Substitutions in an antibody Fv modelled against a peptidase A2 domain-containing protein

The target was a peptidase A2 domain-containing protein from Paenibacillaceae.

Target sequence: MNLELINGLPFISVKVTFRDQEITLNNVLIDTGSAGTIFKAELLRSIGVYPEANDYTCAIRGIGGSEVVFFKTINTIEIEEIQLNHFEIEVGEMNYGFPINGILGFDFMQQAGIIIDTKNLEIHHNQ

Starting Fv, with its heavy chain (HC) and light chain (LC) each numbered sequentially: VH: EVQLVESGGGLVKPGGSLKLSCAASGFTLSDYFMSWVRQTPEKRLEWVAMIRRSETIKYYPDSVKGRFTISRDNAKNTLYLQMSSLRSEDTAMYYCARNSGRRGLEYWGQGTLVTVSS VL: DIQMTQSPASQSASLGESVTITCLASQTILDFLAWYQQKPGKSPQLLIYAADNLLDGVPSRFSGSGSGTKFSFKISSLQAEDFVSYYCQQSFDFLITFGGGTKLEIK

Backbone model:
């Protein structure tokens, strides 16, 4: 499984399923320095992801400073053959001045057992 | 009906350890962010721990970081606070609360008293 | 950490009067502020979230206002049961903090 370098940073495509709908997001940054996984609110609205009354909402510190996000539990998150079910994501506007649709964080990597081969630009998982 | 019931408080010497429990009913703990909040004898409210829906992501203020650990047991629908290296300033009523961020702490338990005294 | 400065620490008033309690945040918290009531021997109870949203069942004599760094909580036409303690709380980030509290006493 191959990473794409954009301006020296590693990007991948991610499939998200929420209830009956799915979307594939390209330009998702792989960032071991992020505790959480966040996706662009504009794109997730197309599969019915909206703020609801009981959703946790707060500010987080990120690339562009502080950003207000809400939290959703999605049905599945998938990168190629690696899938997690009932995974919690952050949803924010992500207006950072360059094309980024999400950040795949350490929470996903730790749960999925991700191995990043930075020399060969590959992702693997522990069995 | 949503209910939260804390237990496990008591008298403990400085340097000691104590584990608090919070039994939840009327909802599934793992669907919500949960917090521990304490009230000191001076009636000040202090947040001391939070756990996300993902039980691996936890937050603490500096005053308790490294001494307190929040956790949960999903099968028992129970939240925990493991406290160690206790100090006299940790004497307080300890509450668990369901935390919705911008919507605040909507549900609180009745509290359990922790007294740290030599 | 976001510091919340709540004033006054105590306030005396008579039945039917109005009182205002203030919270100042050390940085902008947008509208991420909640107000709690605490009766003696009870846990805190949420009254207002997001600065000005009353929970269902909270009497309309309670109101909140403000944004950014300055927030106000008002009780109009004080009733006997209102002479208890009140706290503000910011929820802007994960490191939530409370104001020091206000004890409201009958004159």

All structures and binding changes described here were computed, and none was measured.

The first step was HC R103K, which the calculations indicated was neutral toward complex formation. In CDR-H3, the arginine had packed against target A53 and hydrogen-bonded to its backbone, whereas lysine only grazed target A53 and N54. Those contacts therefore seemed to contribute little. The starting Fv remained the parent sequence, the best design so far and the basis for the next step.

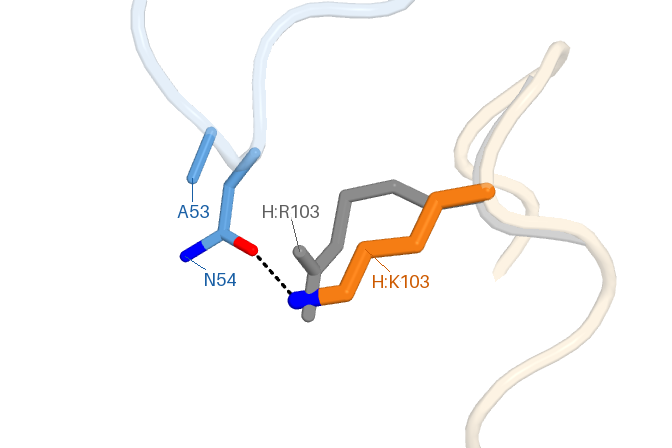
HC R103K near target A53 and N54, with the old side chain in gray, the new one in orange and target residues in blue. Dashes in these pictures mark polar contacts in a single prediction; the discussion ignores those that don't recur across predictions.

After HC R53A and HC G101L together, predicted affinity stood far below that of the parent sequence. HC R53, in CDR-H2, had formed a salt bridge with target E88, while HC G101, in CDR-H3, had lain lightly against target Y56 and T57. The variant could not be placed reliably on the target, so the lost charge pair and the added bulk were both possible causes.

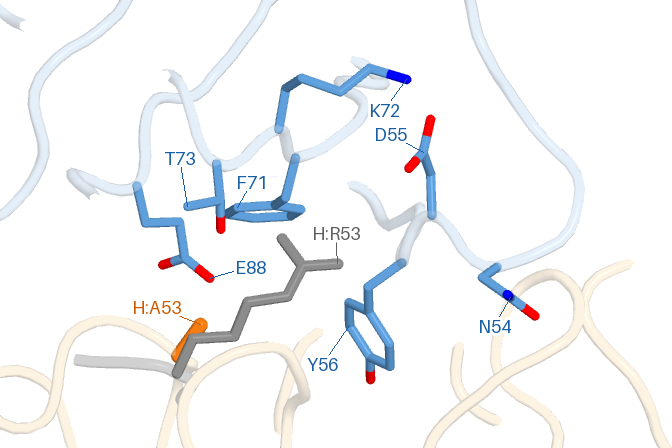
HC R53A with target residues including Y56, F71 and E88.

With HC R52N and LC S91F, predicted affinity went sharply down. HC R52 had rested against target F71 and formed salt bridges with target E88 and E90, which a short, neutral asparagine cannot do. LC S91 had only brushed target T57 and C58, where phenylalanine might have been crowded. Again no dependable complex emerged, and the two effects could not be separated.

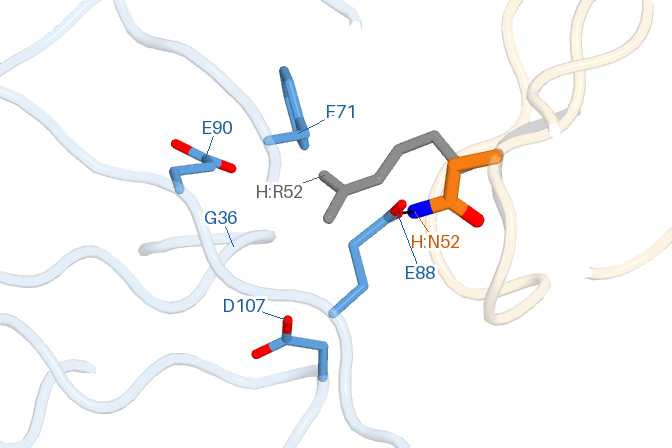
HC R52N with target residues including F71, E88 and E90.

The calculations found HC T56I neither favorable nor unfavorable. This CDR-H2 threonine had just reached target Q110, and isoleucine packed against the neighboring target Q111 instead. Extra nonpolar surface beside these polar helix residues apparently offered little, and it was not carried forward.

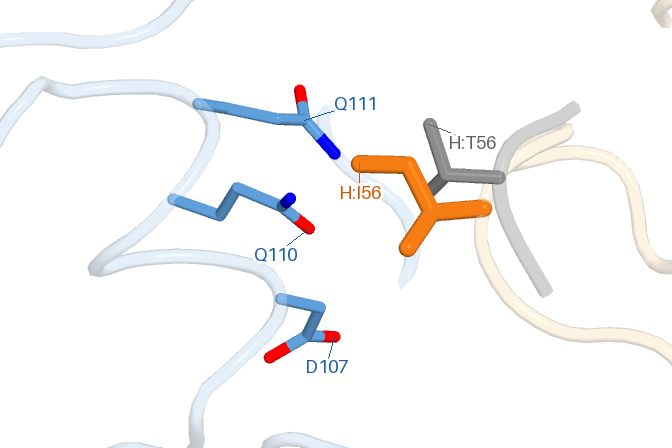
HC T56I with target D107, Q110 and Q111.

Following HC E106S and LC F92A, modelled affinity was about level with the parent sequence. Serine lost the glutamate's faint contact with target N54. In CDR-L3, alanine gave up the ring's packing on target A59 but kept the backbone-to-backbone hydrogen bond to it, which needs no particular side chain. Elsewhere, HC Y32 and HC R53 gained hydrogen bonds to target N54 and F71, respectively, and HC S54 lost its bond to target Q111.

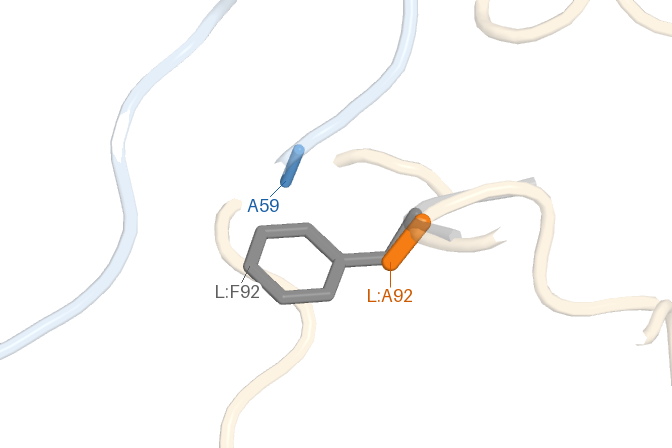
LC F92A beside target A59.

LC F92I likewise left predicted affinity flat. Isoleucine preserved both the packing and the backbone hydrogen bond at target A59, amid small gains and losses elsewhere. Together with the alanine result, this suggested that the aromatic ring was dispensable. The parent sequence was still the starting Fv.

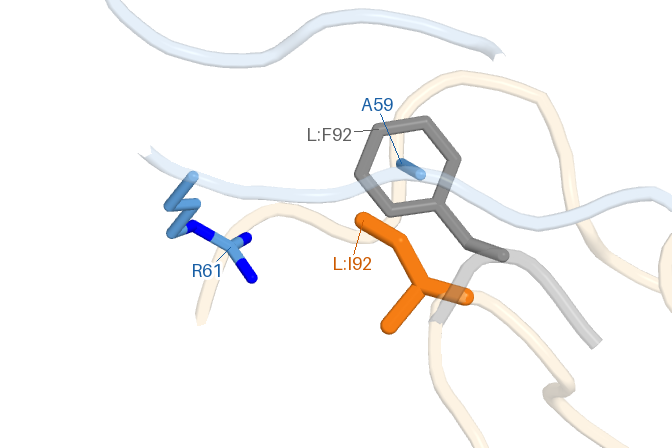
LC F92I with target A59 and R61.

HC G101N was calculated to favor complex formation. Where glycine had offered almost nothing, asparagine hydrogen-bonded to the backbone of target A53 and N54 and packed against target N54 and Y56. A small amide is a natural partner for a loop's exposed backbone. The surroundings also shifted: HC F33 and HC N99 gained backbone hydrogen bonds to target Y56, while HC M50 lost its packing there and HC R102 lost its bond to target T57. The benefit may have come from this broader reseating, and the variant became the parent sequence.

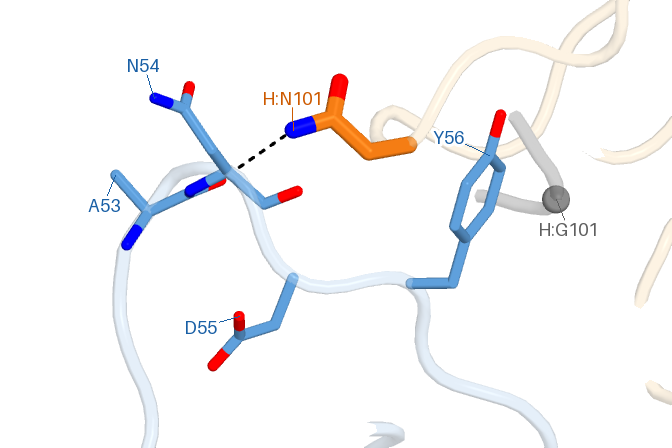
HC G101N with target A53, N54, D55 and Y56, the old binder laid onto the new pose.

After HC F33W, predicted affinity stood above that of the parent sequence. In CDR-H1, phenylalanine had packed against target Y56, F71 and E88. Tryptophan kept both aromatic contacts and the backbone bond to target Y56, and added a hydrogen bond to target E88. Its indole offers a broad ring and an NH donor, which plausibly suited a patch with aromatics beside a carboxylate. The substitution was carried forward.

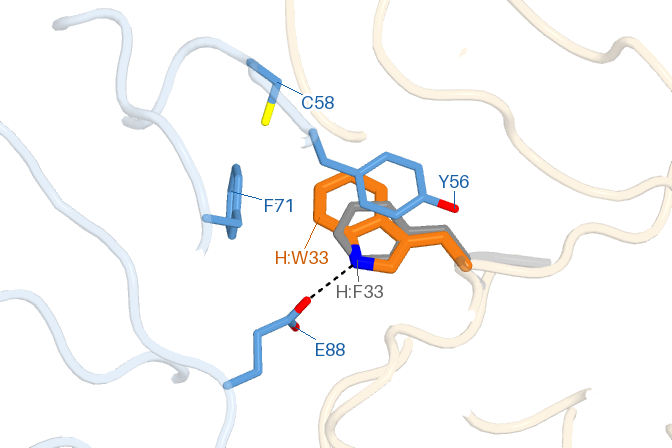
HC F33W with target Y56, C58, F71 and E88.

The pair HC R52M and LC F32T brought predicted affinity down. Methionine packed against target F71 and E88 but could not replace the arginine's two salt bridges. In CDR-L1, threonine made no lasting contact where phenylalanine had covered target T57, C58 and V68. Either loss could have mattered, and new backbone hydrogen bonds from HC R53 and HC S54 to target E88 did not make up the difference.

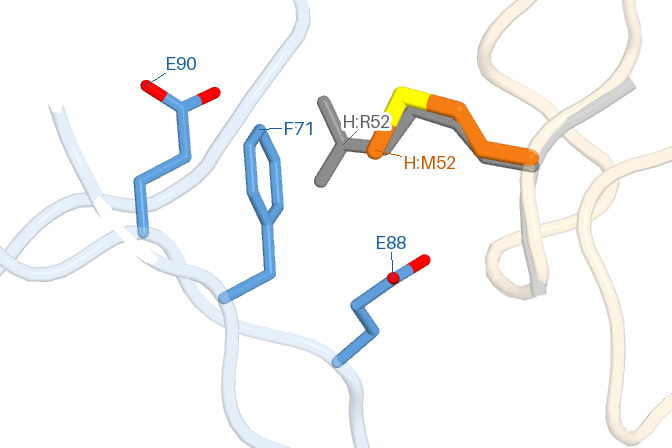
HC R52M with target F71, E88 and E90.

According to the calculations, LC D93E had little effect on complex formation. Aspartate had skimmed target C58 and A59, and glutamate skimmed only the latter. Neither target residue offers a positive charge, so a longer acid presumably had nothing to gain.

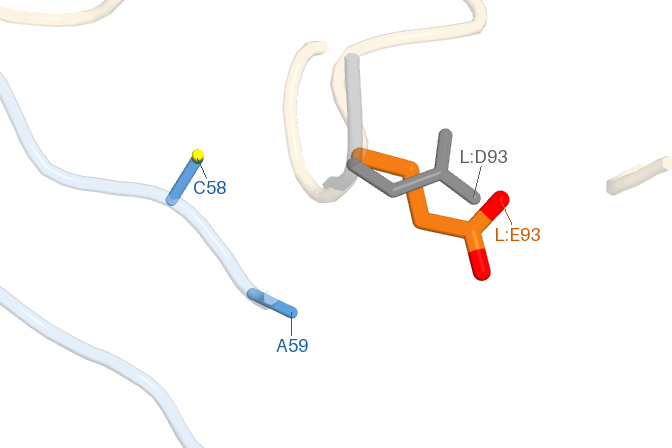
LC D93E with target C58 and A59.

With HC Y32W, expected affinity stayed level with the parent sequence. Both rings made only glancing contact with target Y56. Unlike its neighbor HC W33, this position seemed too peripheral to use a larger aromatic, and tyrosine was retained.

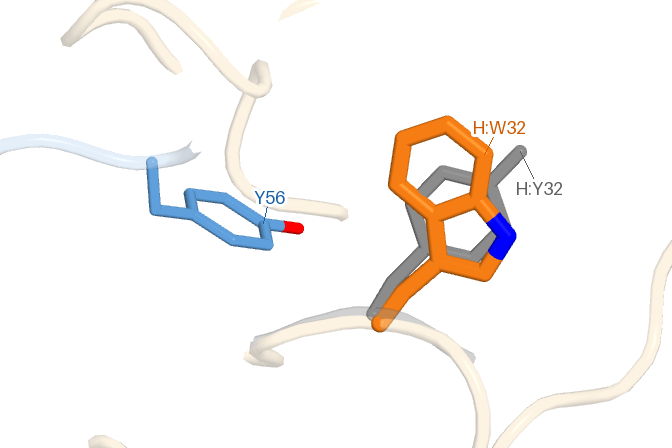
HC Y32W beside target Y56.

HC I57S sent predicted affinity steeply down. This CDR-H2 isoleucine had packed against target A35 and D107, and serine made no stable contact. HC W33 also lost its backbone bond to target Y56, and HC R52 and HC R53 lost packing on target E90 and Y56, respectively, though a few contacts formed elsewhere. The bulky nonpolar side chain may thus have helped seat the neighboring residues as well as itself.

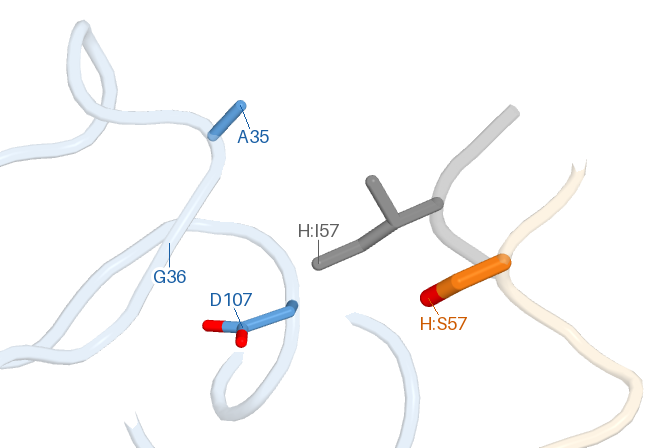
HC I57S with target A35, G36 and D107.

The calculations indicated that HC S100D with LC F94P favored complex formation. Aspartate, like the serine before it, only grazed target Y56. In CDR-L3, proline kept the phenylalanine's contact with target C58 but gave up target I60 and F71. Meanwhile HC W33, LC F92 and LC D93 gained packing on target C58, V68 and A59, respectively. A smaller, more rigid residue may have let these neighbors settle closer, but neither substitution was tested alone. Both entered the parent sequence.

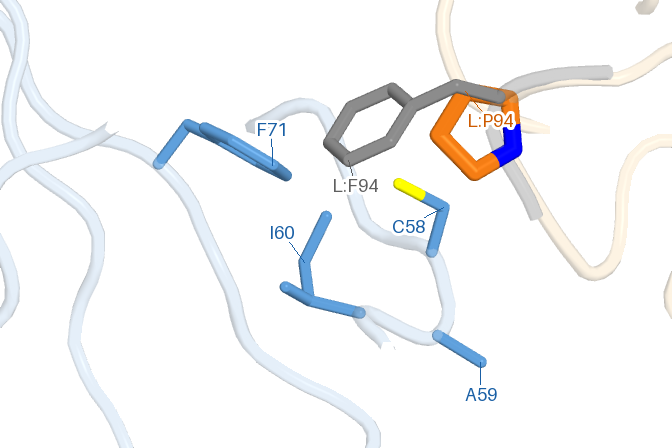
LC F94P with target C58, A59, I60 and F71.

After HC R52H and LC D93I, modelled affinity stood far below that of the parent sequence. Histidine is shorter than arginine and mostly uncharged, making it a poor candidate for bridging target E88 and E90. Isoleucine replaced an aspartate that now packed against target A59. The complex was too uncertain to reveal new contacts. All three variants lacking HC R52 had fared worse, although each also carried an LC substitution.

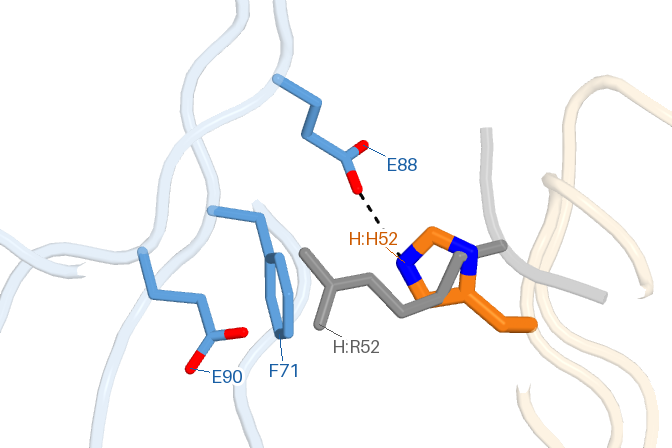
HC R52H with target F71, E88 and E90.

With HC N101P and LC F92L, predicted affinity fell. Proline packed against target Y56 and C58 but left target N54, and it has no hydrogen-bond donor. Leucine kept the contacts with target A59 but lost target V68, and LC D93 also slipped off target A59. The earlier tolerance at LC position 92 made proline the likelier cause, though the contact with target V68 had appeared only after those tests.

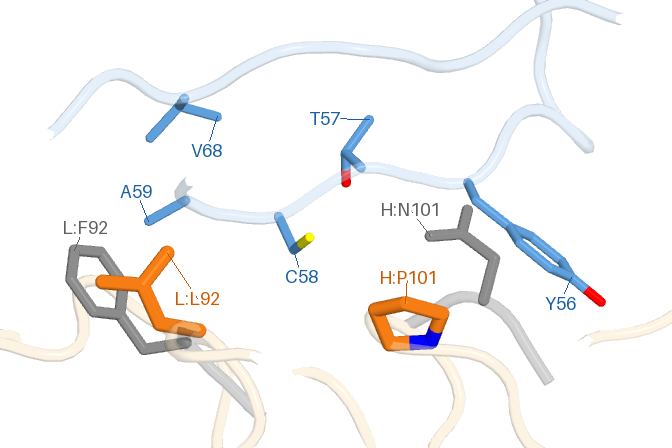
HC N101P and LC F92L with target Y56, T57, C58, A59 and V68, the old binder laid onto the new pose.

HC R53A, this time alone, was calculated to disfavor complex formation. Arginine had packed against target Y56 and E88 and formed a salt bridge with the latter, whereas alanine scarcely reached target E88. This supported a role for the long, charged side chain. The drop was milder than when HC G101L accompanied it, but the parent sequence had also changed since then.

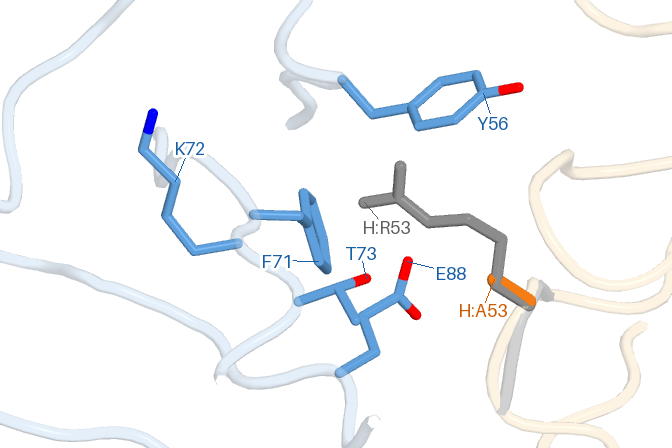
HC R53A with target residues including Y56, F71 and E88.

The best design overall carried HC F33W, HC S100D, HC G101N and LC F94P. It was predicted to bind far better than the starting Fv, through a confidently modelled interface.

Final sequence: VH: EVQLVESGGGLVKPGGSLKLSCAASGFTLSDYWMSWVRQTPEKRLEWVAMIRRSETIKYYPDSVKGRFTISRDNAKNTLYLQMSSLRSEDTAMYYCARNDNRRGLEYWGQGTLVTVSS VL: DIQMTQSPASQSASLGESVTITCLASQTILDFLAWYQQKPGKSPQLLIYAADNLLDGVPSRFSGSGSGTKFSFKISSLQAEDFVSYYCQQSFDPLITFGGGTKLEIK

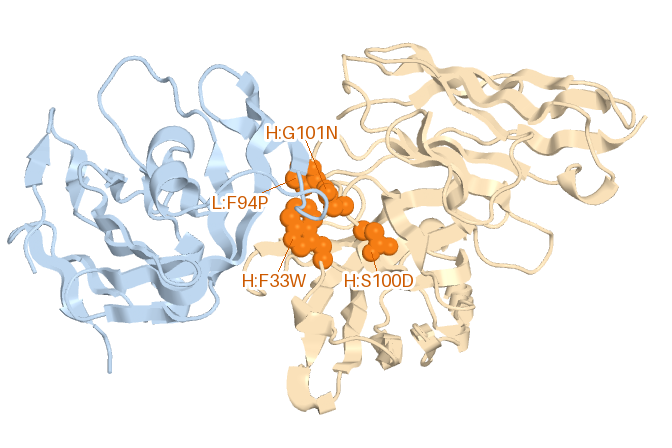
The final complex, with the target in pale blue, the binder in pale orange and side chains that differ from the start as orange spheres.

Taken together, the predictions favored a binder that engaged target Y56 and F71 along with the acidic E88 and E90. That meant an aromatic with a hydrogen-bond donor at HC position 33, arginine at HC position 53 and, on less direct evidence, arginine at HC position 52. They also favored a bulky nonpolar residue at HC position 57, against target A35 and D107, and a small amide at HC position 101, beside target N54 and Y56. Along target T57 to A59, the preferred arrangement kept LC F32 and the backbone bond from LC position 92, with LC P94 supported only in combination with HC D100.

The changes to avoid, by these predictions, were removing either CDR-H2 arginine or trading HC I57 for a small polar residue. Leucine or proline at HC position 101 and bulk at LC position 91 were also suspect, though tested only in pairs. The substitutions tried at HC positions 32, 56, 103 and 106 brought no predicted gain.